Engineer: The target is a TfoX C-terminal domain-containing protein from Enterococcus rivorum, possibly just one domain of it: MKIEDVDGIGKVSSGKLKKVGIHTAEKLDEVGSKAAFLLVFENVDKSACLSFLYSLEAGCRRMRTVQLPLETKKDLQKFYKSLK

The starting binder is an antibody Fv: VH: QVQLQQSDAELVKPGASVKISCKASGYTFTDFFMHWAKQKPEQGLEWIGYINPEDGDTKYNEKFKGKATLTADKSSSTAYMQLNSLTSEDSAVYFCKRGAFGHWGQGTTLTVSS VL: DIQMTQSPASLSVSVGETVTITCRASENVGIQLAWYQQKQGKSPQLLVYAADKLADGVPSRFSGSGSGTQYSLKINSLQSEDFGSYYCQHSRGQALTFGGGTRLEIK

Structure prediction before any mutation:
Amino acid sequence: MKIEDVDGIGKVSSGKLKKVGIHTAEKLDEVGSKAAFLLVFENVDKSACLSFLYSLEAGCRRMRTVQLPLETKKDLQKFYKSLK
Amino acid sequence: QVQLQQSDAELVKPGASVKISCKASGYTFTDFFMHWAKQKPEQGLEWIGYINPEDGDTKYNEKFKGKATLTADKSSSTAYMQLNSLTSEDSAVYFCKRGAFGHWGQGTTLTVSS
Amino acid sequence: DIQMTQSPASLSVSVGETVTITCRASENVGIQLAWYQQKQGKSPQLLVYAADKLADGVPSRFSGSGSGTQYSLKINSLQSEDFGSYYCQHSRGQALTFGGGTRLEIK
Repeated sequence: MKIEDVDGIGKVSSGKLKKVGIHTAEKLDEVGSKAAFLLVFENVDKSACLSFLYSLEAGCRRMRTVQLPLETKKDLQKFYKSLK
Repeated sequence: QVQLQQSDAELVKPGASVKISCKASGYTFTDFFMHWAKQKPEQGLEWIGYINPEDGDTKYNEKFKGKATLTADKSSSTAYMQLNSLTSEDSAVYFCKRGAFGHWGQGTTLTVSS
Repeated sequence: DIQMTQSPASLSVSVGETVTITCRASENVGIQLAWYQQKQGKSPQLLVYAADKLADGVPSRFSGSGSGTQYSLKINSLQSEDFGSYYCQHSRGQALTFGGGTRLEIK
């Protein structure tokens, strides 16, 4: 599945993922949301935001960001804050 | 294919300045930060700083503030590092690298000798 | 600043042995940790990013592990092409810091 076809991953987000070599949903699954975020954050975009991280995790789970469990969002937020 | 081609080795005298280039190809130059690192013979690696070629924003290792100046030329897809007030302690191989986890240039050897 | 202490500084081993190289950070660096291999006279090459993700094309005999302040690179069944120098790097604080390196030599 092409990364731009993953529900919840918009055009801008899919463009950033492609820059760092993530062209498919299967590759995103292999890399994982945190590592994929880190690839974008440290290589291409220091302004990558928490909502982008949520969309990566939701993409890995084939769901929308509003459907992410609260504990997952808390874990991702903790990770995100540790990068700043 | 991503390539970072650095300028040739330099032999310079103490007190001079040098400008090392790193020409990028195989990707969109402004999409990635460009980092620079120093490696002295038989020693480890030291980070110098980075530049965002898109807007010219820079961050430096405190040890290299005043020593190194990082610039980028979008039109030629080339990053530059200028080193000032050279001493023998500046003799090293200098690398450019694309991003924090990216490709490295081949290195530029700088020799500062009286 | 977050210091990186890499050990051992050098190691003599034979082909076929298993090698573990370690890095300790003075503070938590999370998954912002990478490993590089550098052959004599060449540029470093990425082996591991995000603490435990193998870069594309890296043989599966390499593995990264660790979190917080303690990290390891393991090489199973060492091959002749694996001799060289190894460096860890953290990227915490949007600055890069390298470990002191490990020189891996044939016994």

Where does it sit?

Analyst: On a mostly helical surface. The heavy chain meets target Lys19 and the stretch from Glu42 to Lys46, which runs from a helix into a loop. The light chain covers Ala35, Leu38, Leu39, Phe79 and Leu83, and also reaches Glu42. H: and L: mark the antibody chains, each numbered sequentially, and unprefixed residues are the target's. Every structure and binding outcome here is a computed prediction, not a measurement.

Engineer: What happens with L:Gln32 to Met, L:Ala50 to Trp and L:Lys53 to Thr together?

Analyst: They are predicted to impair binding severely. In the start, L:Gln32 of CDR-L1 hydrogen-bonds to Glu42 and touches Leu38 and Leu83. In CDR-L2, L:Ala50 and L:Lys53 rest against Ala35, and the lysine bonds to the Val31 backbone. Methionine cannot replace the glutamine's bond and tryptophan may not fit, but the mutant has no reliable placement to confirm either idea.

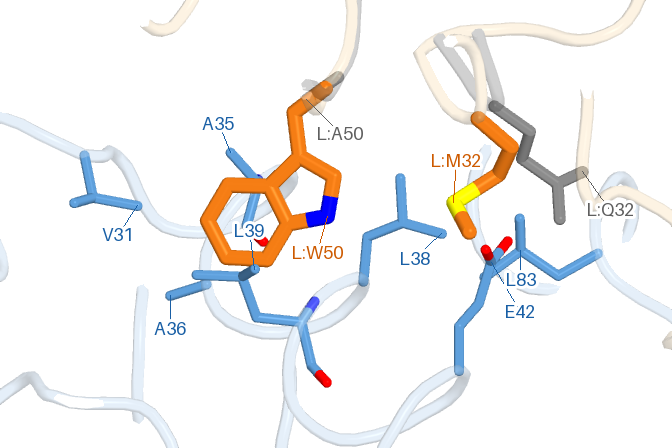
L:Gln32 to Met and L:Ala50 to Trp, overlaid on the earlier pose near Ala35, Leu38 and Glu42, with old side chains gray, new ones orange and target residues blue. Dashes in these pictures mark polar contacts in a single prediction; the discussion ignores those that don't recur across predictions.

Engineer: How about H:Phe32 to Ser?

Analyst: That is predicted to impair binding. This CDR-H1 ring lies against Lys19, Asn43 and Val44, whereas serine only grazes Asn43. Neighboring H:Phe33 also loses contact with Asn43 through Asp45, and a new bond from H:Arg98 to the Lys19 backbone apparently cannot compensate. The ring's bulk probably helps seat the loop.

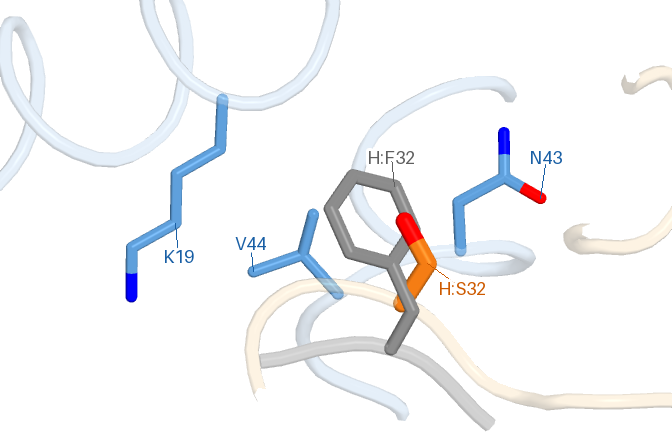
H:Phe32 to Ser, with Lys19, Asn43 and Val44.

Engineer: And L:Gln94 to Phe?

Analyst: This mutant is predicted to improve binding and becomes the working design. The CDR-L3 glutamine touches Phe41 and Lys46, and phenylalanine keeps both while adding Glu42. A ring plausibly suits the aromatic Phe41 and the carbon stems of the charged residues. In CDR-H2, H:Tyr50 trades simple contact with Lys46 for a hydrogen bond, and H:Asp57 gains a salt bridge to it. Elsewhere, H:Phe101 shifts from Leu38 to Leu39, and L:Arg92 lies less closely against Ser82.

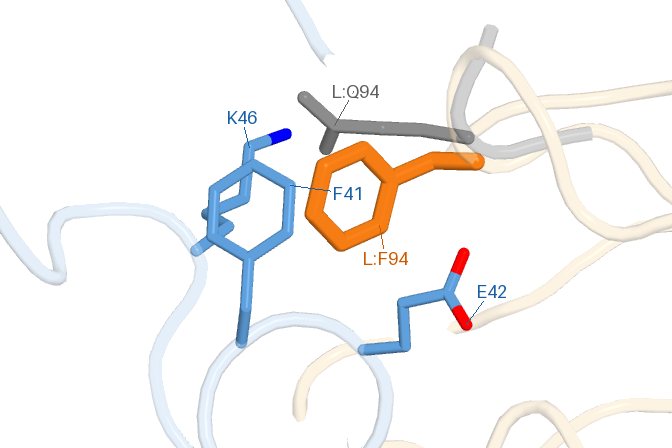
L:Gln94 to Phe, with Phe41, Glu42 and Lys46.

Engineer: What does H:Phe33 to Ile do?

Analyst: It is predicted to impair binding, so phenylalanine stays. That CDR-H1 ring spreads along Glu42 through Lys46. Isoleucine keeps only the backbone-to-backbone hydrogen bond with Asn43, which suggests that this stretch needs a broad, flat side chain as well as a nonpolar one.

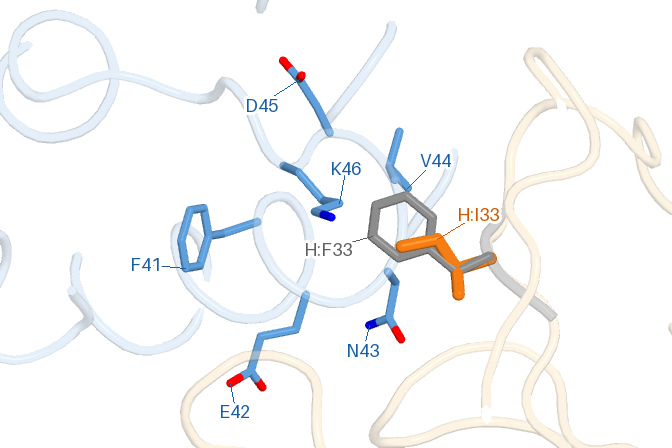
H:Phe33 to Ile, with the target stretch from Phe41 to Lys46.

Engineer: What about H:Phe101 to Ile?

Analyst: Binding is predicted to improve, and the edit joins the working design. This CDR-H3 residue keeps its Leu39 contact and its backbone bond to Asn43, while giving up contact with Glu42. A compact aliphatic group may fit better beside Leu39, though the contacts alone don't explain the gain.

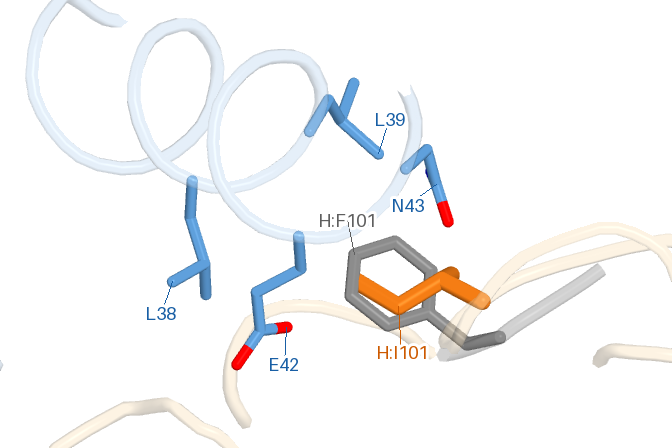
H:Phe101 to Ile, with Leu39, Glu42 and Asn43.

Engineer: Take H:Asn52 to Lys, H:Glu54 to Asp and L:Lys53 to Asn.

Analyst: The set is predicted to improve binding, and all three carry forward. In CDR-H2, H:Asn52 has no lasting contact, but the longer lysine reaches the Val44 backbone with a hydrogen bond. Neither acid at H:54 engages the target steadily. L:Asn53 retains the Val31 backbone bond and lets go of Ala35, while L:Phe94 settles against Glu42. The lysine's bond is a plausible contributor, but no edit can take the credit alone.

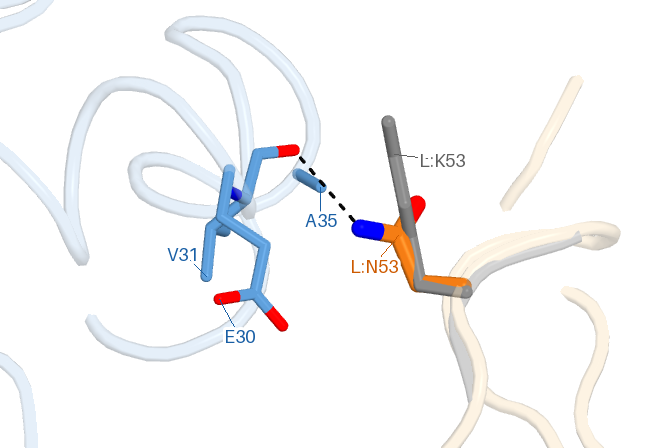
L:Lys53 to Asn, with Glu30, Val31 and Ala35.

Engineer: How do H:Asp31 to Glu, H:Phe33 to Tyr and H:Gly99 to Tyr fare?

Analyst: They are predicted to impair binding greatly and are dropped. In CDR-H1, H:Glu31 preserves the salt bridge to Lys19, and H:Tyr33 adds Val44 contact and a bond to the Lys46 backbone. In CDR-H3, where glycine only brushes Asn43, H:Tyr99 bonds to Glu42 and Asn43. L:Phe94 loses Glu42, but the contacts hardly account for such a fall. Replacing glycine with a large ring might strain the loop.

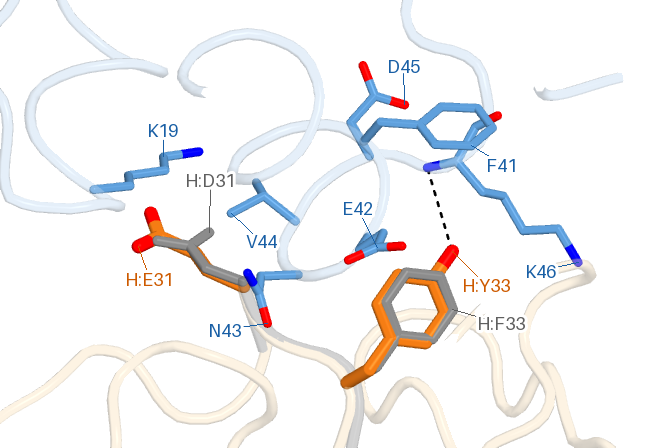
H:Phe33 to Tyr and H:Asp31 to Glu, with Lys19 and Phe41 through Lys46.

Engineer: And H:Phe32 to Asp, H:Ala100 to Met and H:Ile101 to Tyr?

Analyst: This combination is predicted to impair binding heavily, leaving the working design unchanged. No dependable pose emerges. In the working design, H:Ala100 of CDR-H3 sits against Glu42 and, like H:Ile101, bonds to Asn43 through its backbone. Larger side chains could disturb those bonds, and aspartate removes the ring against Lys19 and Val44. The separate effects are unknown.

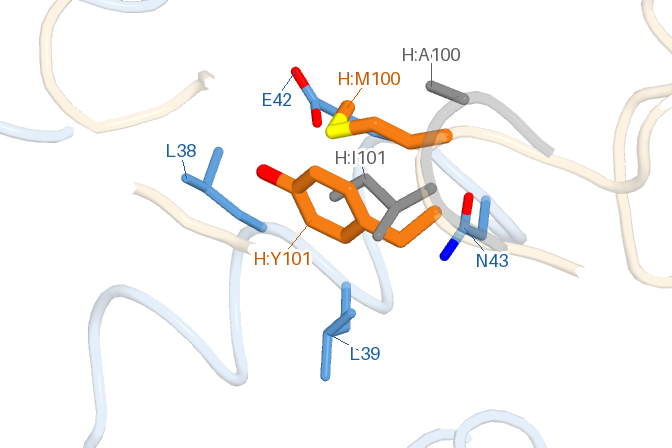
H:Ile101 to Tyr and H:Ala100 to Met, overlaid on the earlier pose near Leu39, Glu42 and Asn43.

Engineer: What comes of L:Asn53 to His?

Analyst: Predicted binding is about the same, so asparagine remains. Histidine keeps the Val31 backbone bond and adds contact with Val31 and Ala35, to no evident benefit. Lysine, asparagine and histidine all make that bond, so the position seems to accept hydrogen-bond donors of different shapes.

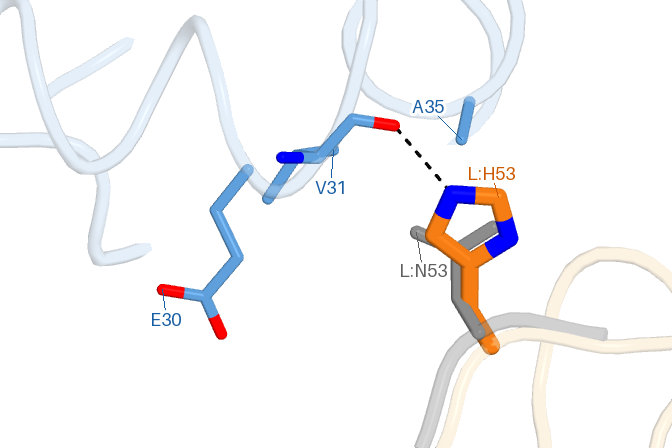
L:Asn53 to His, with Glu30, Val31 and Ala35.

Engineer: What about H:Phe33 to Tyr by itself?

Analyst: It is predicted to leave binding essentially unchanged and is not adopted. Tyrosine keeps the Asn43 backbone bond, exchanges Glu42 contact for Val44, and bonds to the Lys46 backbone. Either ring appears to serve where isoleucine falls short. This also suggests that the earlier loss with H:Tyr33 comes from its companion edits or their combination.

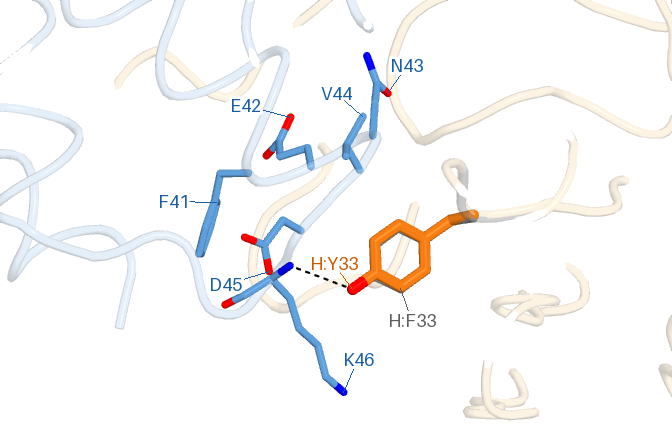
H:Phe33 to Tyr, with Glu42, Asn43, Val44 and Lys46.

Engineer: Consider H:Ala100 to Pro, L:Asn53 to Asp and L:Ser91 to Gly.

Analyst: Together they are predicted to impair binding drastically, and none is kept. The mutant's position on the target is uncertain, so I can only reason from the old contacts. Proline has no backbone NH and could disrupt the bond to Asn43. Aspartate cannot ordinarily donate to the Val31 backbone, and it sits near acidic Glu30. Glycine removes the CDR-L3 hydroxyl that bonds to Glu42. Any of these could contribute.

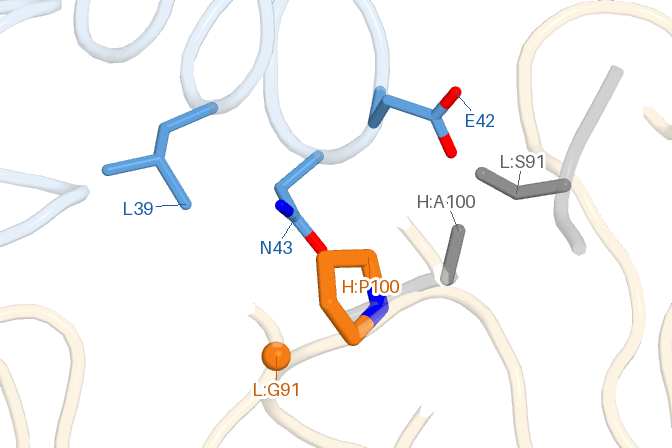
H:Ala100 to Pro and L:Ser91 to Gly, with Leu39, Glu42 and Asn43.

Engineer: What of H:Asp31 to Val, H:Ala100 to Lys and L:Ile31 to Tyr?

Analyst: That mutant is predicted to impair binding sharply and is set aside, with no trustworthy pose to inspect. Valine cannot form the Lys19 salt bridge, lysine may crowd the alanine's place beside Glu42, and tyrosine enlarges a CDR-L1 residue nestled against Lys34, Leu38 and Phe79. All the replacements of H:Ala100 so far accompany large losses, but always alongside other edits.

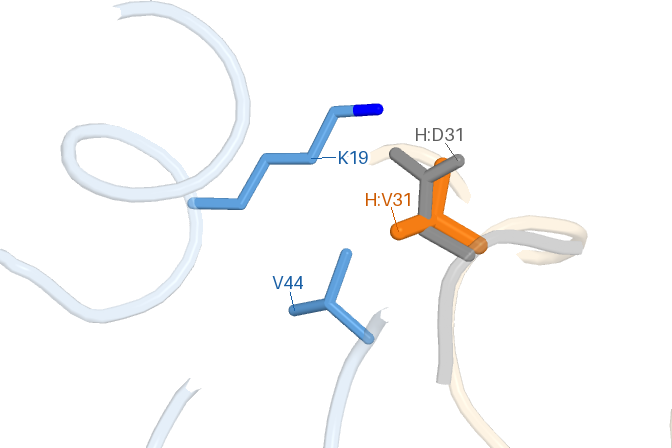
H:Asp31 to Val, with Lys19 and Val44.

Engineer: And H:Phe32 to Gly, L:Ile31 to Tyr and L:Phe94 to Trp?

Analyst: These are predicted to impair binding by a wide margin, so the working design stands. Glycine loses Lys19 and only skims Asn43 and Val44. L:Tyr31 keeps Phe79 but loses Lys34 and Leu38, while L:Trp94 touches the same residues as phenylalanine. H:Ile101 and L:Gln32 gain contact with Glu42, but the glutamine leaves Leu38, and the bonds from H:Phe33 to Asn43 and H:Lys52 to Val44 disappear. Losing the H:32 ring probably contributes, given the serine result, though the blame cannot be divided.

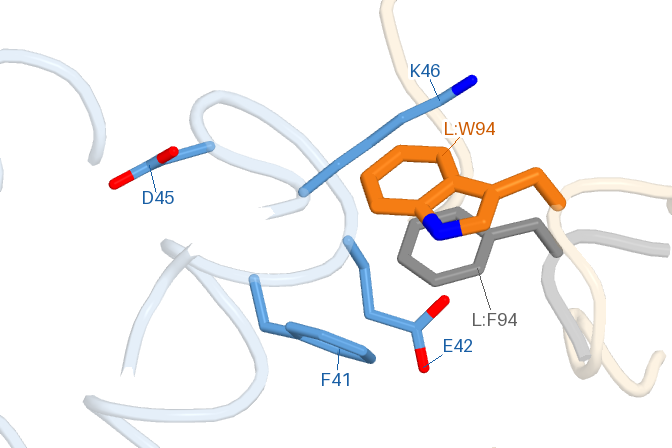
L:Phe94 to Trp, with Phe41, Glu42 and Lys46.

Engineer: How does L:Ile31 to Leu compare?

Analyst: It makes no appreciable difference to predicted binding, and isoleucine stays. Leucine holds Lys34 and Phe79 but loses Leu38, while L:Gln32 gains contact with Glu42. This patch seems to tolerate either branching of a medium-sized aliphatic side chain.

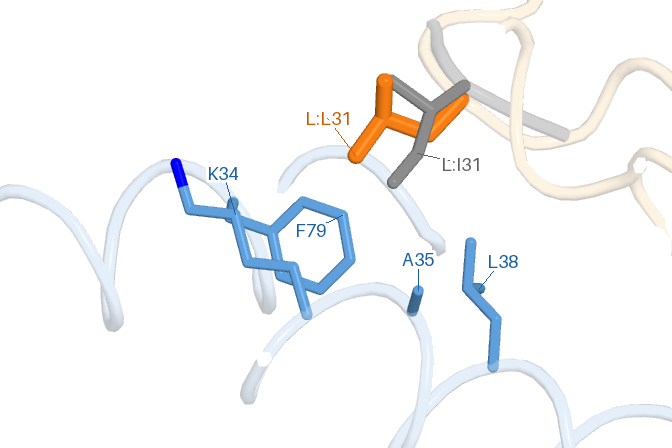
L:Ile31 to Leu, with Lys34, Leu38 and Phe79.

Engineer: What about H:Asp54 to Glu, H:Asp57 to Glu and L:Ala95 to Thr?

Analyst: Binding is predicted to stay roughly level, and the edits are not retained. H:Glu57 maintains the Lys46 salt bridge, so charge may matter more than length there. Neither H:54 nor L:95, in CDR-L3, has steady target contact before or after. The bond from H:Lys52 to Val44 disappears without a net cost, which cautions against treating it as essential.

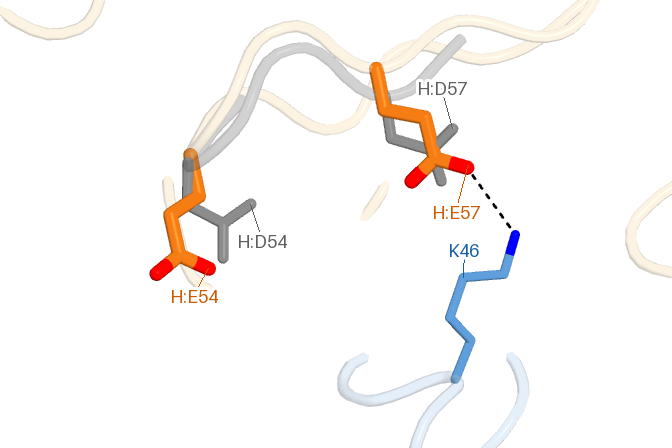
H:Asp57 to Glu and H:Asp54 to Glu, with Lys46.

Engineer: And L:Ser91 to Trp?

Analyst: On its own it is predicted to impair binding severely. Serine hydrogen-bonds to Glu42, whereas tryptophan merely presses against it. The likely cost is a lost polar partner for that carboxylate, together with too much bulk.

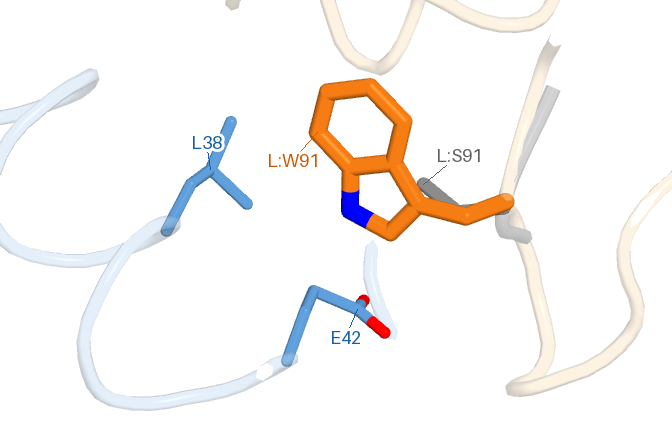
L:Ser91 to Trp, with Leu38 and Glu42.

Engineer: Which design comes out best overall?

Analyst: The working design, carrying L:Gln94 to Phe, H:Phe101 to Ile, H:Asn52 to Lys, H:Glu54 to Asp and L:Lys53 to Asn. It is predicted to improve binding greatly over the start, and its modelled interface is confident. Its sequence is: VH: QVQLQQSDAELVKPGASVKISCKASGYTFTDFFMHWAKQKPEQGLEWIGYIKPDDGDTKYNEKFKGKATLTADKSSSTAYMQLNSLTSEDSAVYFCKRGAIGHWGQGTTLTVSS VL: DIQMTQSPASLSVSVGETVTITCRASENVGIQLAWYQQKQGKSPQLLVYAADNLADGVPSRFSGSGSGTQYSLKINSLQSEDFGSYYCQHSRGFALTFGGGTRLEIK

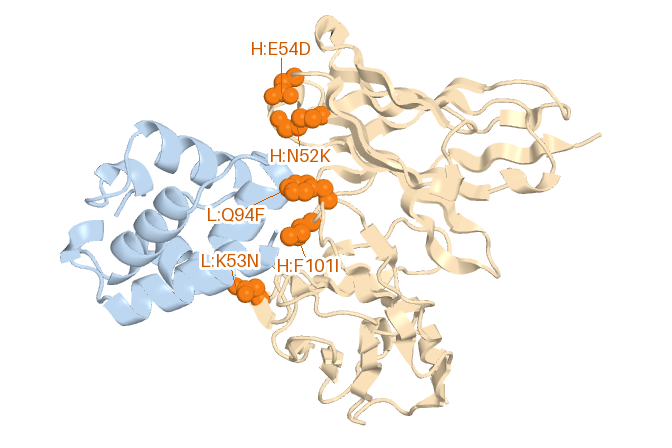
The whole final complex, with the target pale blue, the binder pale orange and side chains that differ from the start as orange spheres.

Engineer: So what does this target want from a binder?

Analyst: The predictions favor rings around the Phe41 to Lys46 stretch: phenylalanine at H:32 and L:94, and phenylalanine or tyrosine at H:33. Glu42 is best met by a small polar residue at L:91, with L:Gln32 also bonding to it, while backbone bonds from H:33, H:100 and H:101 hold Asn43. Medium aliphatic side chains suit the nonpolar patches, with isoleucine at H:101 against Leu39 and isoleucine or leucine at L:31 against Phe79. The favored design also places acids at H:31 and H:57 opposite Lys19 and Lys46, and a hydrogen-bond donor at L:53 for the Val31 backbone.

The predictions argue against shrinking H:32, making H:33 aliphatic or putting a bulky ring at L:91. Less certainly, since the evidence comes from combined edits, they favor leaving H:Gly99, H:Ala100 and L:Ala50 small and avoiding tyrosine at L:31.